# Fitting a nanobody to a bacterial CYTH domain-containing protein

The starting design is a nanobody that sits against loops, strands and a short helical stretch of a bacterial CYTH domain-containing protein. All structures and binding effects here are computed rather than measured, so they may be mistaken.

Target sequence: MTNEIERKFLVKEIPAGLMNYPSNEISQGYLAVTDDAEIRIRKKGNKYFETVKSGKGLKRKEIEVEIGEKAFRSLWPRTEGKRVDKTRYEIPYDGLVIELDVYSGPLAGLAVAEVEFVSEEESARFSPPEWLGREVTHDVRYGNKSLALYGKPVD

Starting nanobody: EVQLVESGGGLVQPGRSLTLSCAASGFAVSTYAAGWYRQAPGKQRELVAAIVSVWTGYADSVKGRFTISRDNAKNSIYLQMNSLRPEDTALYYCAADVNEGGEPYTYWGQGTQVTVSS

Predicted structure:
Amino acid sequence: MTNEIERKFLVKEIPAGLMNYPSNEISQGYLAVTDDAEIRIRKKGNKYFETVKSGKGLKRKEIEVEIGEKAFRSLWPRTEGKRVDKTRYEIPYDGLVIELDVYSGPLAGLAVAEVEFVSEEESARFSPPEWLGREVTHDVRYGNKSLALYGKPVD
Amino acid sequence: EVQLVESGGGLVQPGRSLTLSCAASGFAVSTYAAGWYRQAPGKQRELVAAIVSVWTGYADSVKGRFTISRDNAKNSIYLQMNSLRPEDTALYYCAADVNEGGEPYTYWGQGTQVTVSS
Repeated sequence: MTNEIERKFLVKEIPAGLMNYPSNEISQGYLAVTDDAEIRIRKKGNKYFETVKSGKGLKRKEIEVEIGEKAFRSLWPRTEGKRVDKTRYEIPYDGLVIELDVYSGPLAGLAVAEVEFVSEEESARFSPPEWLGREVTHDVRYGNKSLALYGKPVD
Repeated sequence: EVQLVESGGGLVQPGRSLTLSCAASGFAVSTYAAGWYRQAPGKQRELVAAIVSVWTGYADSVKGRFTISRDNAKNSIYLQMNSLRPEDTALYYCAADVNEGGEPYTYWGQGTQVTVSS
């Protein structure tokens, strides 16, 4: 069992070589968000997914299944006003992969980098490249749900 | 049909400025990553500037001198090149990563020559 540790950063700039890295376009929208449940659909490249999260706290369960394009297209209108659109770039760095999300549409101007670590020791040794800015790992406003429902965080 | 057509190259003296244009058709320039590459004789093609959403990025060799921009009404991207140097001499290409149907594919223009010489 792998315990994944994730850290999240804003960026100061994008790396010049960004177009040379692998990328996927992601469109994600929420069908339902309640205290007890979250239902979202997502297009990633040519694949489509539905995710249902249920329960609270430590008992939260998550089920994700692949769905067809037809199902996605019929559900997509129901997500209006509760969406994120972004391009995710995978940038090799120091044996790690930085996932840089560049948002578009209503969230344009936001870019967020995420890095996953296999251990807290690896995370602690991480030396951010100079193009990363403020760490926002624990700021829930930069989660996809909050971005979809409430837009870009404001100070 | 996706097409990219560059224009604006030419011969200029060191220290002068030049604006390159890239007219896009078959896709909306605002939707996809786009950029300028250059290739000097005997060298590998290198990314000079990119624009993704509202973000821009530059090669270290051109930071502060070159500016990429986009005009959505004309479906075009531009490269403003200031303080030109002989080492900027190259064939400049417009490129865009158009991702219709899931797999990104890079489209290239034919290129426009920039020569910086005394």

Residues are numbered sequentially along each chain, not by an antibody scheme. In CDR2, Val52 and Trp55 cover a largely hydrophobic patch around target Ile14. From the framework, Leu47 rests on target Ala16, Gly17 and Met19, Tyr37 hydrogen-bonds to target Asn20, and Lys63 forms a salt bridge with target Glu13. CDR3 reaches target Glu25 and Asn46.

Each design is built from the best one so far, the incumbent, and compared with it.

## 1. A33Y, V54L and N99H

Problem: Binder Ala33 grazes target Met19 and Tyr89, while binder Val54 and Asn99 rest on target Gly109 and Glu25, respectively. What happens when A33Y, V54L and N99H enlarge all three?

Solution: The design scores below the start, which remains the incumbent. No reliable pose emerges, so contacts cannot explain the result, and no single change can be blamed.

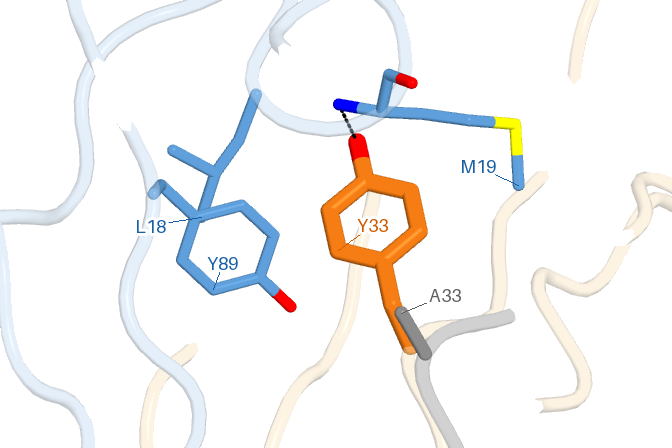
A33Y near target Leu18, Met19 and Tyr89, with the old side chain gray, the new one orange and target residues blue. These views use one predicted model apiece and draw its polar contacts as dashes; only those that persist from model to model count as bonds in the text.

## 2. V52Y

Problem: Val52 in CDR2 nestles among target Ile14, Leu18, Tyr89 and Val102. How does V52Y, which puts an aromatic ring there, fare?

Solution: The predicted effect is strongly negative, and Val52 stays. The variant cannot be placed with confidence, but tyrosine is plausibly too large for the space that valine occupies.

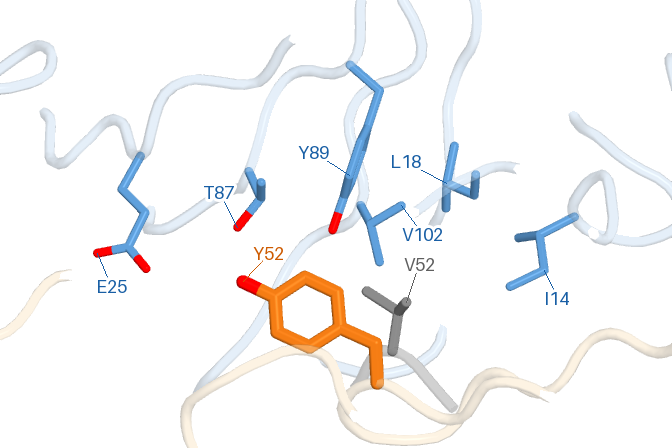
V52Y laid onto the earlier design's pose, with target Ile14, Leu18, Tyr89 and Val102.

## 3. D97N

Problem: Asp97 in CDR3 makes only glancing contact with target Met19. What follows when D97N trades its carboxylate for a neutral amide?

Solution: The change is predicted to boost binding and is carried forward. Asn97 lies against target Met19 and hydrogen-bonds to its backbone, and binder Tyr37 gains contact with the same methionine. The likely advantage is that an amide can donate a hydrogen bond and costs less to bury than a charge.

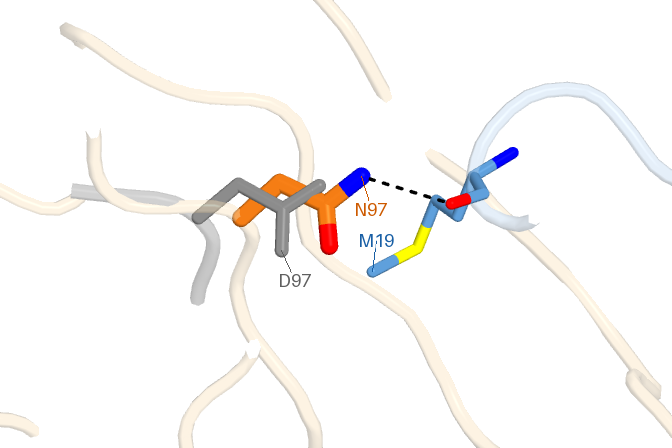
D97N beside target Met19.

## 4. A33L, A34M and P104K

Problem: In CDR1, Ala33 brushes target Met19 and Tyr89, and Ala34 just reaches that methionine. Pro104 in CDR3 skims target Ser23. What do A33L, A34M and P104K do together?

Solution: This design scores above the incumbent and replaces it. Leu33 fits against target Leu18, Met19 and Tyr89, Lys104 hydrogen-bonds to the backbone of target Met19 and Tyr21, and binder Met34 remains marginal.

Elsewhere, binder Thr56 gains a backbone-to-backbone hydrogen bond with target Ile14, binder Trp55 trades target Glu13 for Lys12, and binder Ala50 loses its packing on target Met19. Better hydrophobic filling and the new hydrogen bonds may both help, though this design cannot separate them.

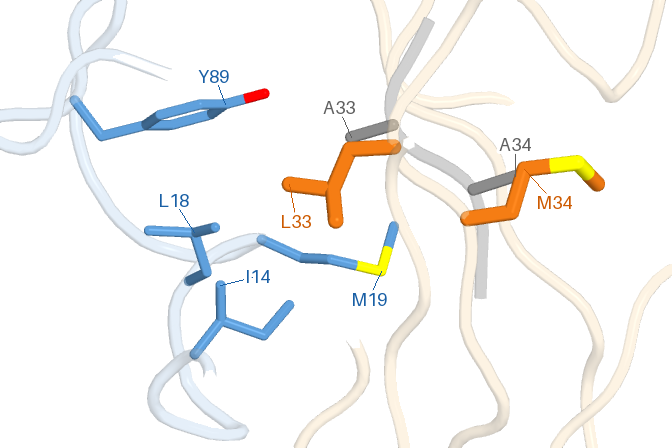
A33L and A34M with target Ile14, Leu18, Met19 and Tyr89.

## 5. L33F

Problem: Binder Leu33 now meets target Leu18, Met19 and Tyr89. How does this patch take the phenyl ring of L33F?

Solution: Predicted binding diminishes sharply, so Leu33 is kept. There is no dependable pose to inspect, but a rigid ring may not fit where leucine does. The tyrosine in design 1 is consistent with this, although other changes accompanied it.

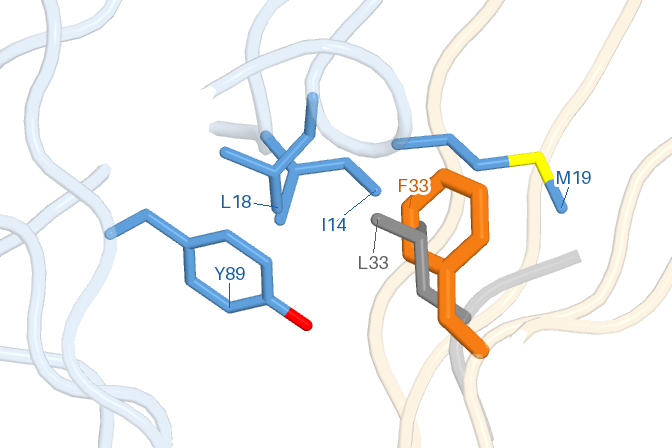
L33F with target Ile14, Leu18, Met19 and Tyr89.

## 6. W55V

Problem: Trp55 in CDR2 spreads across target Val11, Lys12, Ile14 and Ala111. What is the effect of the much smaller side chain in W55V?

Solution: The design scores far below the incumbent and is dropped. Val55 reaches only target Glu13 and Ile14. In the framework, Tyr37 loses its hydrogen bond to target Asn20, and Leu47 leaves target Ala16 and Gly17. Valine may be too short to cover the patch, letting the nanobody shift.

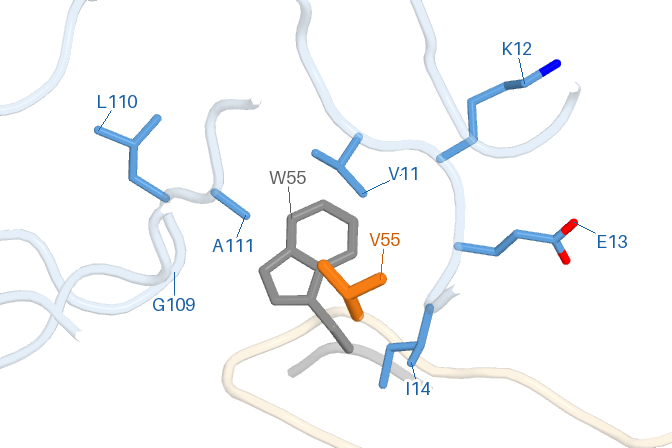
W55V among target residues including Val11, Lys12, Glu13, Ile14 and Ala111.

## 7. M34V

Problem: Met34 in CDR1 has only slight contact with target Met19. Does shortening and branching it through M34V matter?

Solution: The predicted effect is about neutral, and Met34 stays. Val34 is just as peripheral, although binder Ala50 regains contact with target Met19. The methionine at binder position 34 is therefore probably not what drives the gain in design 4.

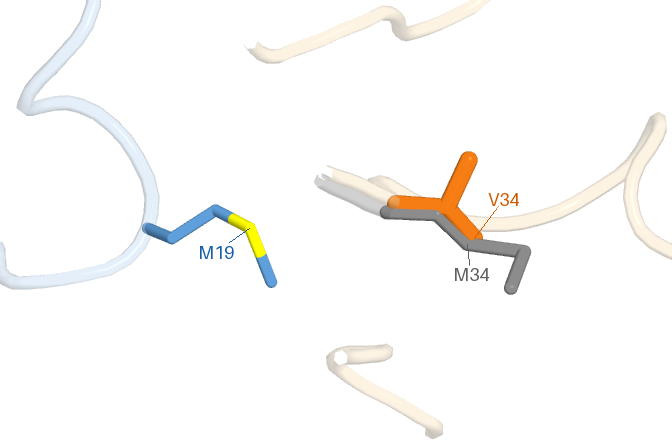
M34V near target Met19.

## 8. G57Y

Problem: Gly57 in CDR2 lightly touches target Ile14 and Ala16. What happens when G57Y gives it a large side chain?

Solution: The change is predicted to diminish binding greatly and is not kept. Tyr57 presses on target Ile14, Pro15 and Ala16, but binder Tyr37 and Leu47 lose the same contacts as in design 6. The ring probably acts as a wedge that lifts the framework away.

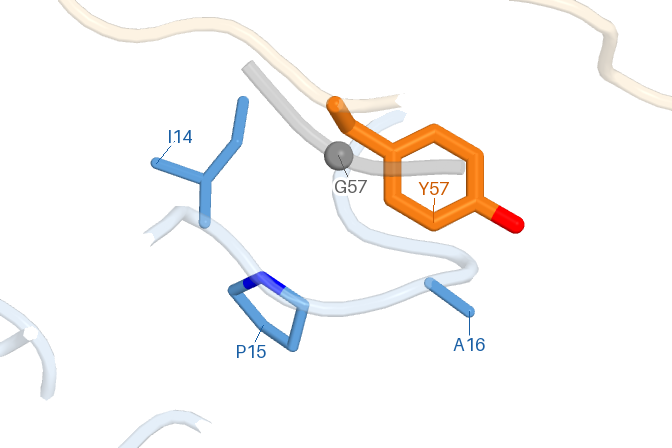
G57Y with target Ile14, Pro15 and Ala16.

## 9. N99R

Problem: Asn99 in CDR3 rests on target Glu25. How does N99R, which brings a positive charge near that acid, compare?

Solution: It scores about level with the incumbent, which keeps Asn99. Arg99 runs along target Ser23, Asn24 and Glu25, hydrogen-bonding to the serine's side chain and backbone. The cost of ordering and partly desolvating a long, charged side chain may cancel these gains.

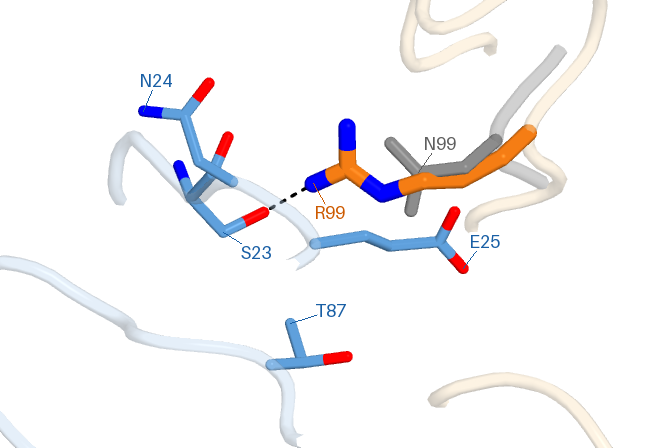
N99R with target Ser23, Asn24, Glu25 and Thr87.

## 10. G57F

Problem: Binder Gly57 still skirts target Ile14 and Ala16. What does G57F, a ring without tyrosine's hydroxyl, do here?

Solution: The predicted effect is again strongly negative, and glycine stays. Phe57 meets target Ile14, Pro15 and Ala16, and binder Trp55 picks up target Glu13, but the same framework contacts disappear. The shared pattern points to bulk rather than the hydroxyl.

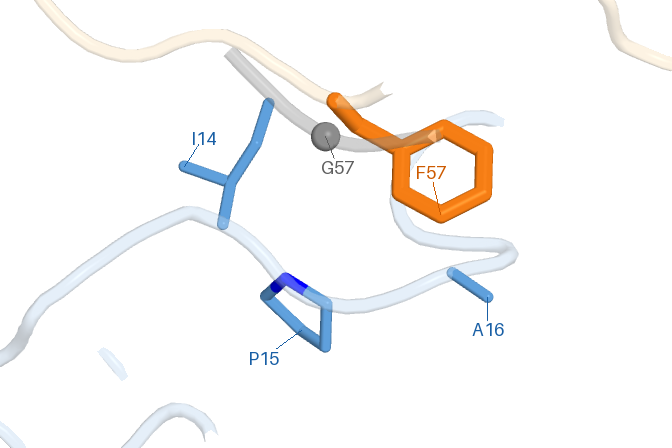
G57F with target Ile14, Pro15 and Ala16.

## 11. W55L

Problem: Binder Trp55 covers target Val11, Lys12, Ile14 and Ala111. How does W55L, with a medium-sized aliphatic side chain, fare?

Solution: Predicted binding is essentially unchanged, and the incumbent stands. Leu55 holds target Val11 and Ile14, and the framework contacts survive. Because valine misses target Val11, the comparison suggests that hydrophobic reach matters more here than aromaticity.

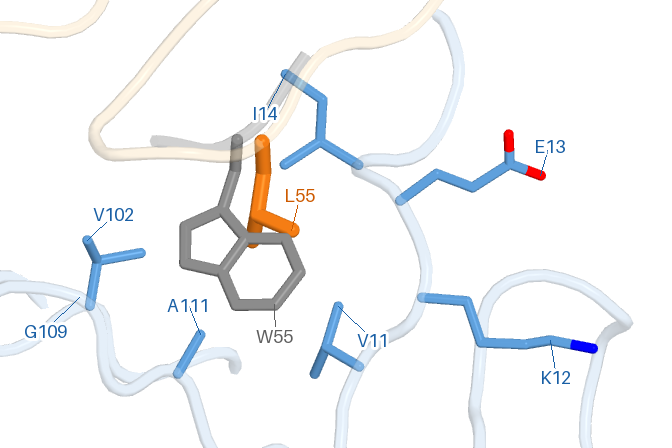
W55L among target residues including Val11, Lys12, Ile14 and Ala111.

## 12. G57N, A59L and G101P

Problem: In the incumbent's CDR2, Gly57 grazes target Ile14 and Ala16, and Ala59 grazes the latter. Gly101 in CDR3 just touches target Asn46. What is the combined effect of G57N, A59L and G101P?

Solution: The design scores far below the incumbent and is set aside, with no trustworthy pose to explain why. Crowding at binder position 57 would fit designs 8 and 10, but the larger leucine or the stiff proline could also be responsible.

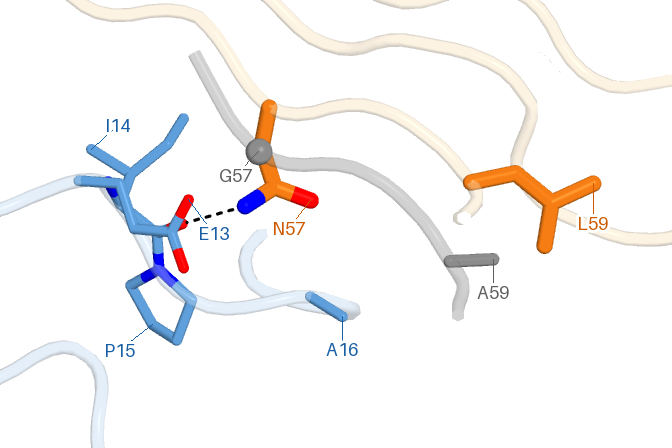
G57N and A59L with target Glu13, Ile14, Pro15 and Ala16.

## 13. N97F

Problem: Binder Asn97 touches target Met19 and hydrogen-bonds to its backbone. What happens when N97F offers the methionine a hydrophobic neighbor?

Solution: Binding is predicted to diminish steeply, so Asn97 remains. The pose is uncertain, but phenylalanine cannot make the side-chain hydrogen bond and probably needs more room than the site allows.

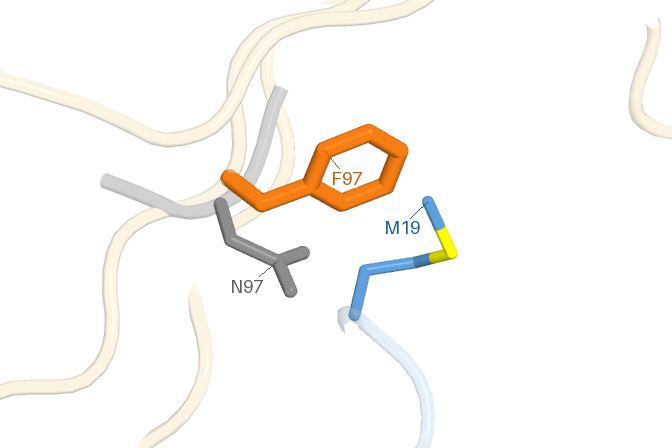
N97F beside target Met19.

## 14. N99F

Problem: Binder Asn99 still leans on target Glu25. How does N99F fare on this polar stretch of strand?

Solution: The predicted effect is positive, and the design becomes the incumbent. Phe99 lies across target Ser23, Asn24, Glu25 and Thr87. Polar residues also present carbon surfaces, and a flat ring may cover them at less cost than the flexible, charged arginine.

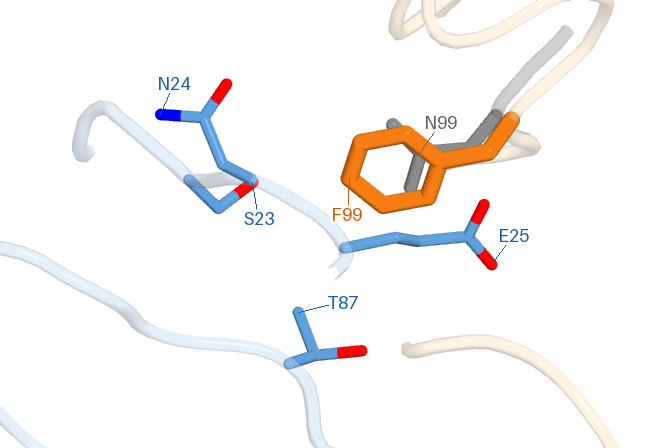
N99F with target Ser23, Asn24, Glu25 and Thr87.

## 15. G35L

Problem: Gly35 in CDR1 scarcely contacts target Met19. What comes of adding a hydrophobic side chain through G35L?

Solution: The design scores far below the incumbent, and Gly35 is retained. No clear pose results, though leucine may intrude on the space that target Met19 needs.

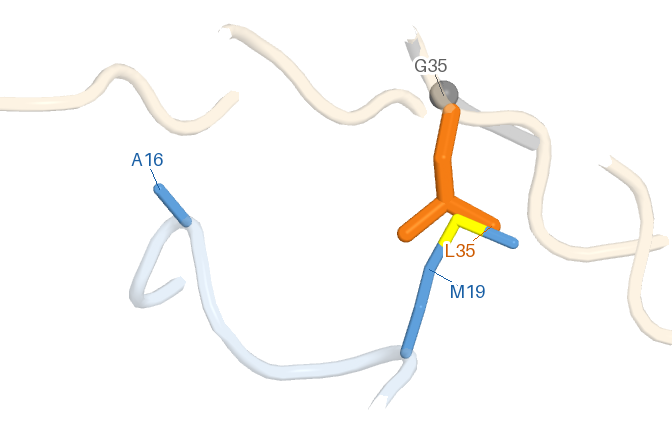
G35L laid onto the earlier design's pose, with target Ala16 and Met19.

## What the target favors

Design 14 is the best overall and scores far above the start. It carries A33L, A34M, D97N, N99F and P104K.

Final nanobody: EVQLVESGGGLVQPGRSLTLSCAASGFAVSTYLMGWYRQAPGKQRELVAAIVSVWTGYADSVKGRFTISRDNAKNSIYLQMNSLRPEDTALYYCAANVFEGGEKYTYWGQGTQVTVSS

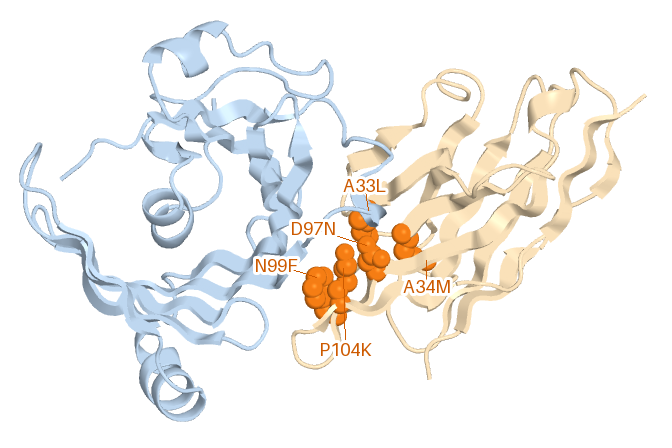
The final complex, with the target pale blue, the binder pale orange and side chains that differ from the start as orange spheres.

The predictions favor hydrophobic side chains sized to their sites. In the binder, that means leucine at 33 against target Leu18, Met19 and Tyr89, valine at 52 against target Ile14 and Val102, and tryptophan or leucine at 55 to reach target Val11. Phenylalanine at binder position 99 suits the strand surface around target Asn24.

They also favor hydrogen bonds to the target's backbone, most clearly from a small neutral amide at binder position 97, with others made by binder Trp55, Thr56 and Lys104. Framework Tyr37, Leu47 and Lys63 complete the modelled interface, while binder position 34 accepts methionine or valine alike.

The binder changes they disfavor are aromatic rings at 33, 52, 57 or 97, leucine in place of Gly35, and a side chain as short as valine at 55. Added local contact is not expected to help when it comes at the cost of the framework's hold on target Ala16, Gly17 and Asn20.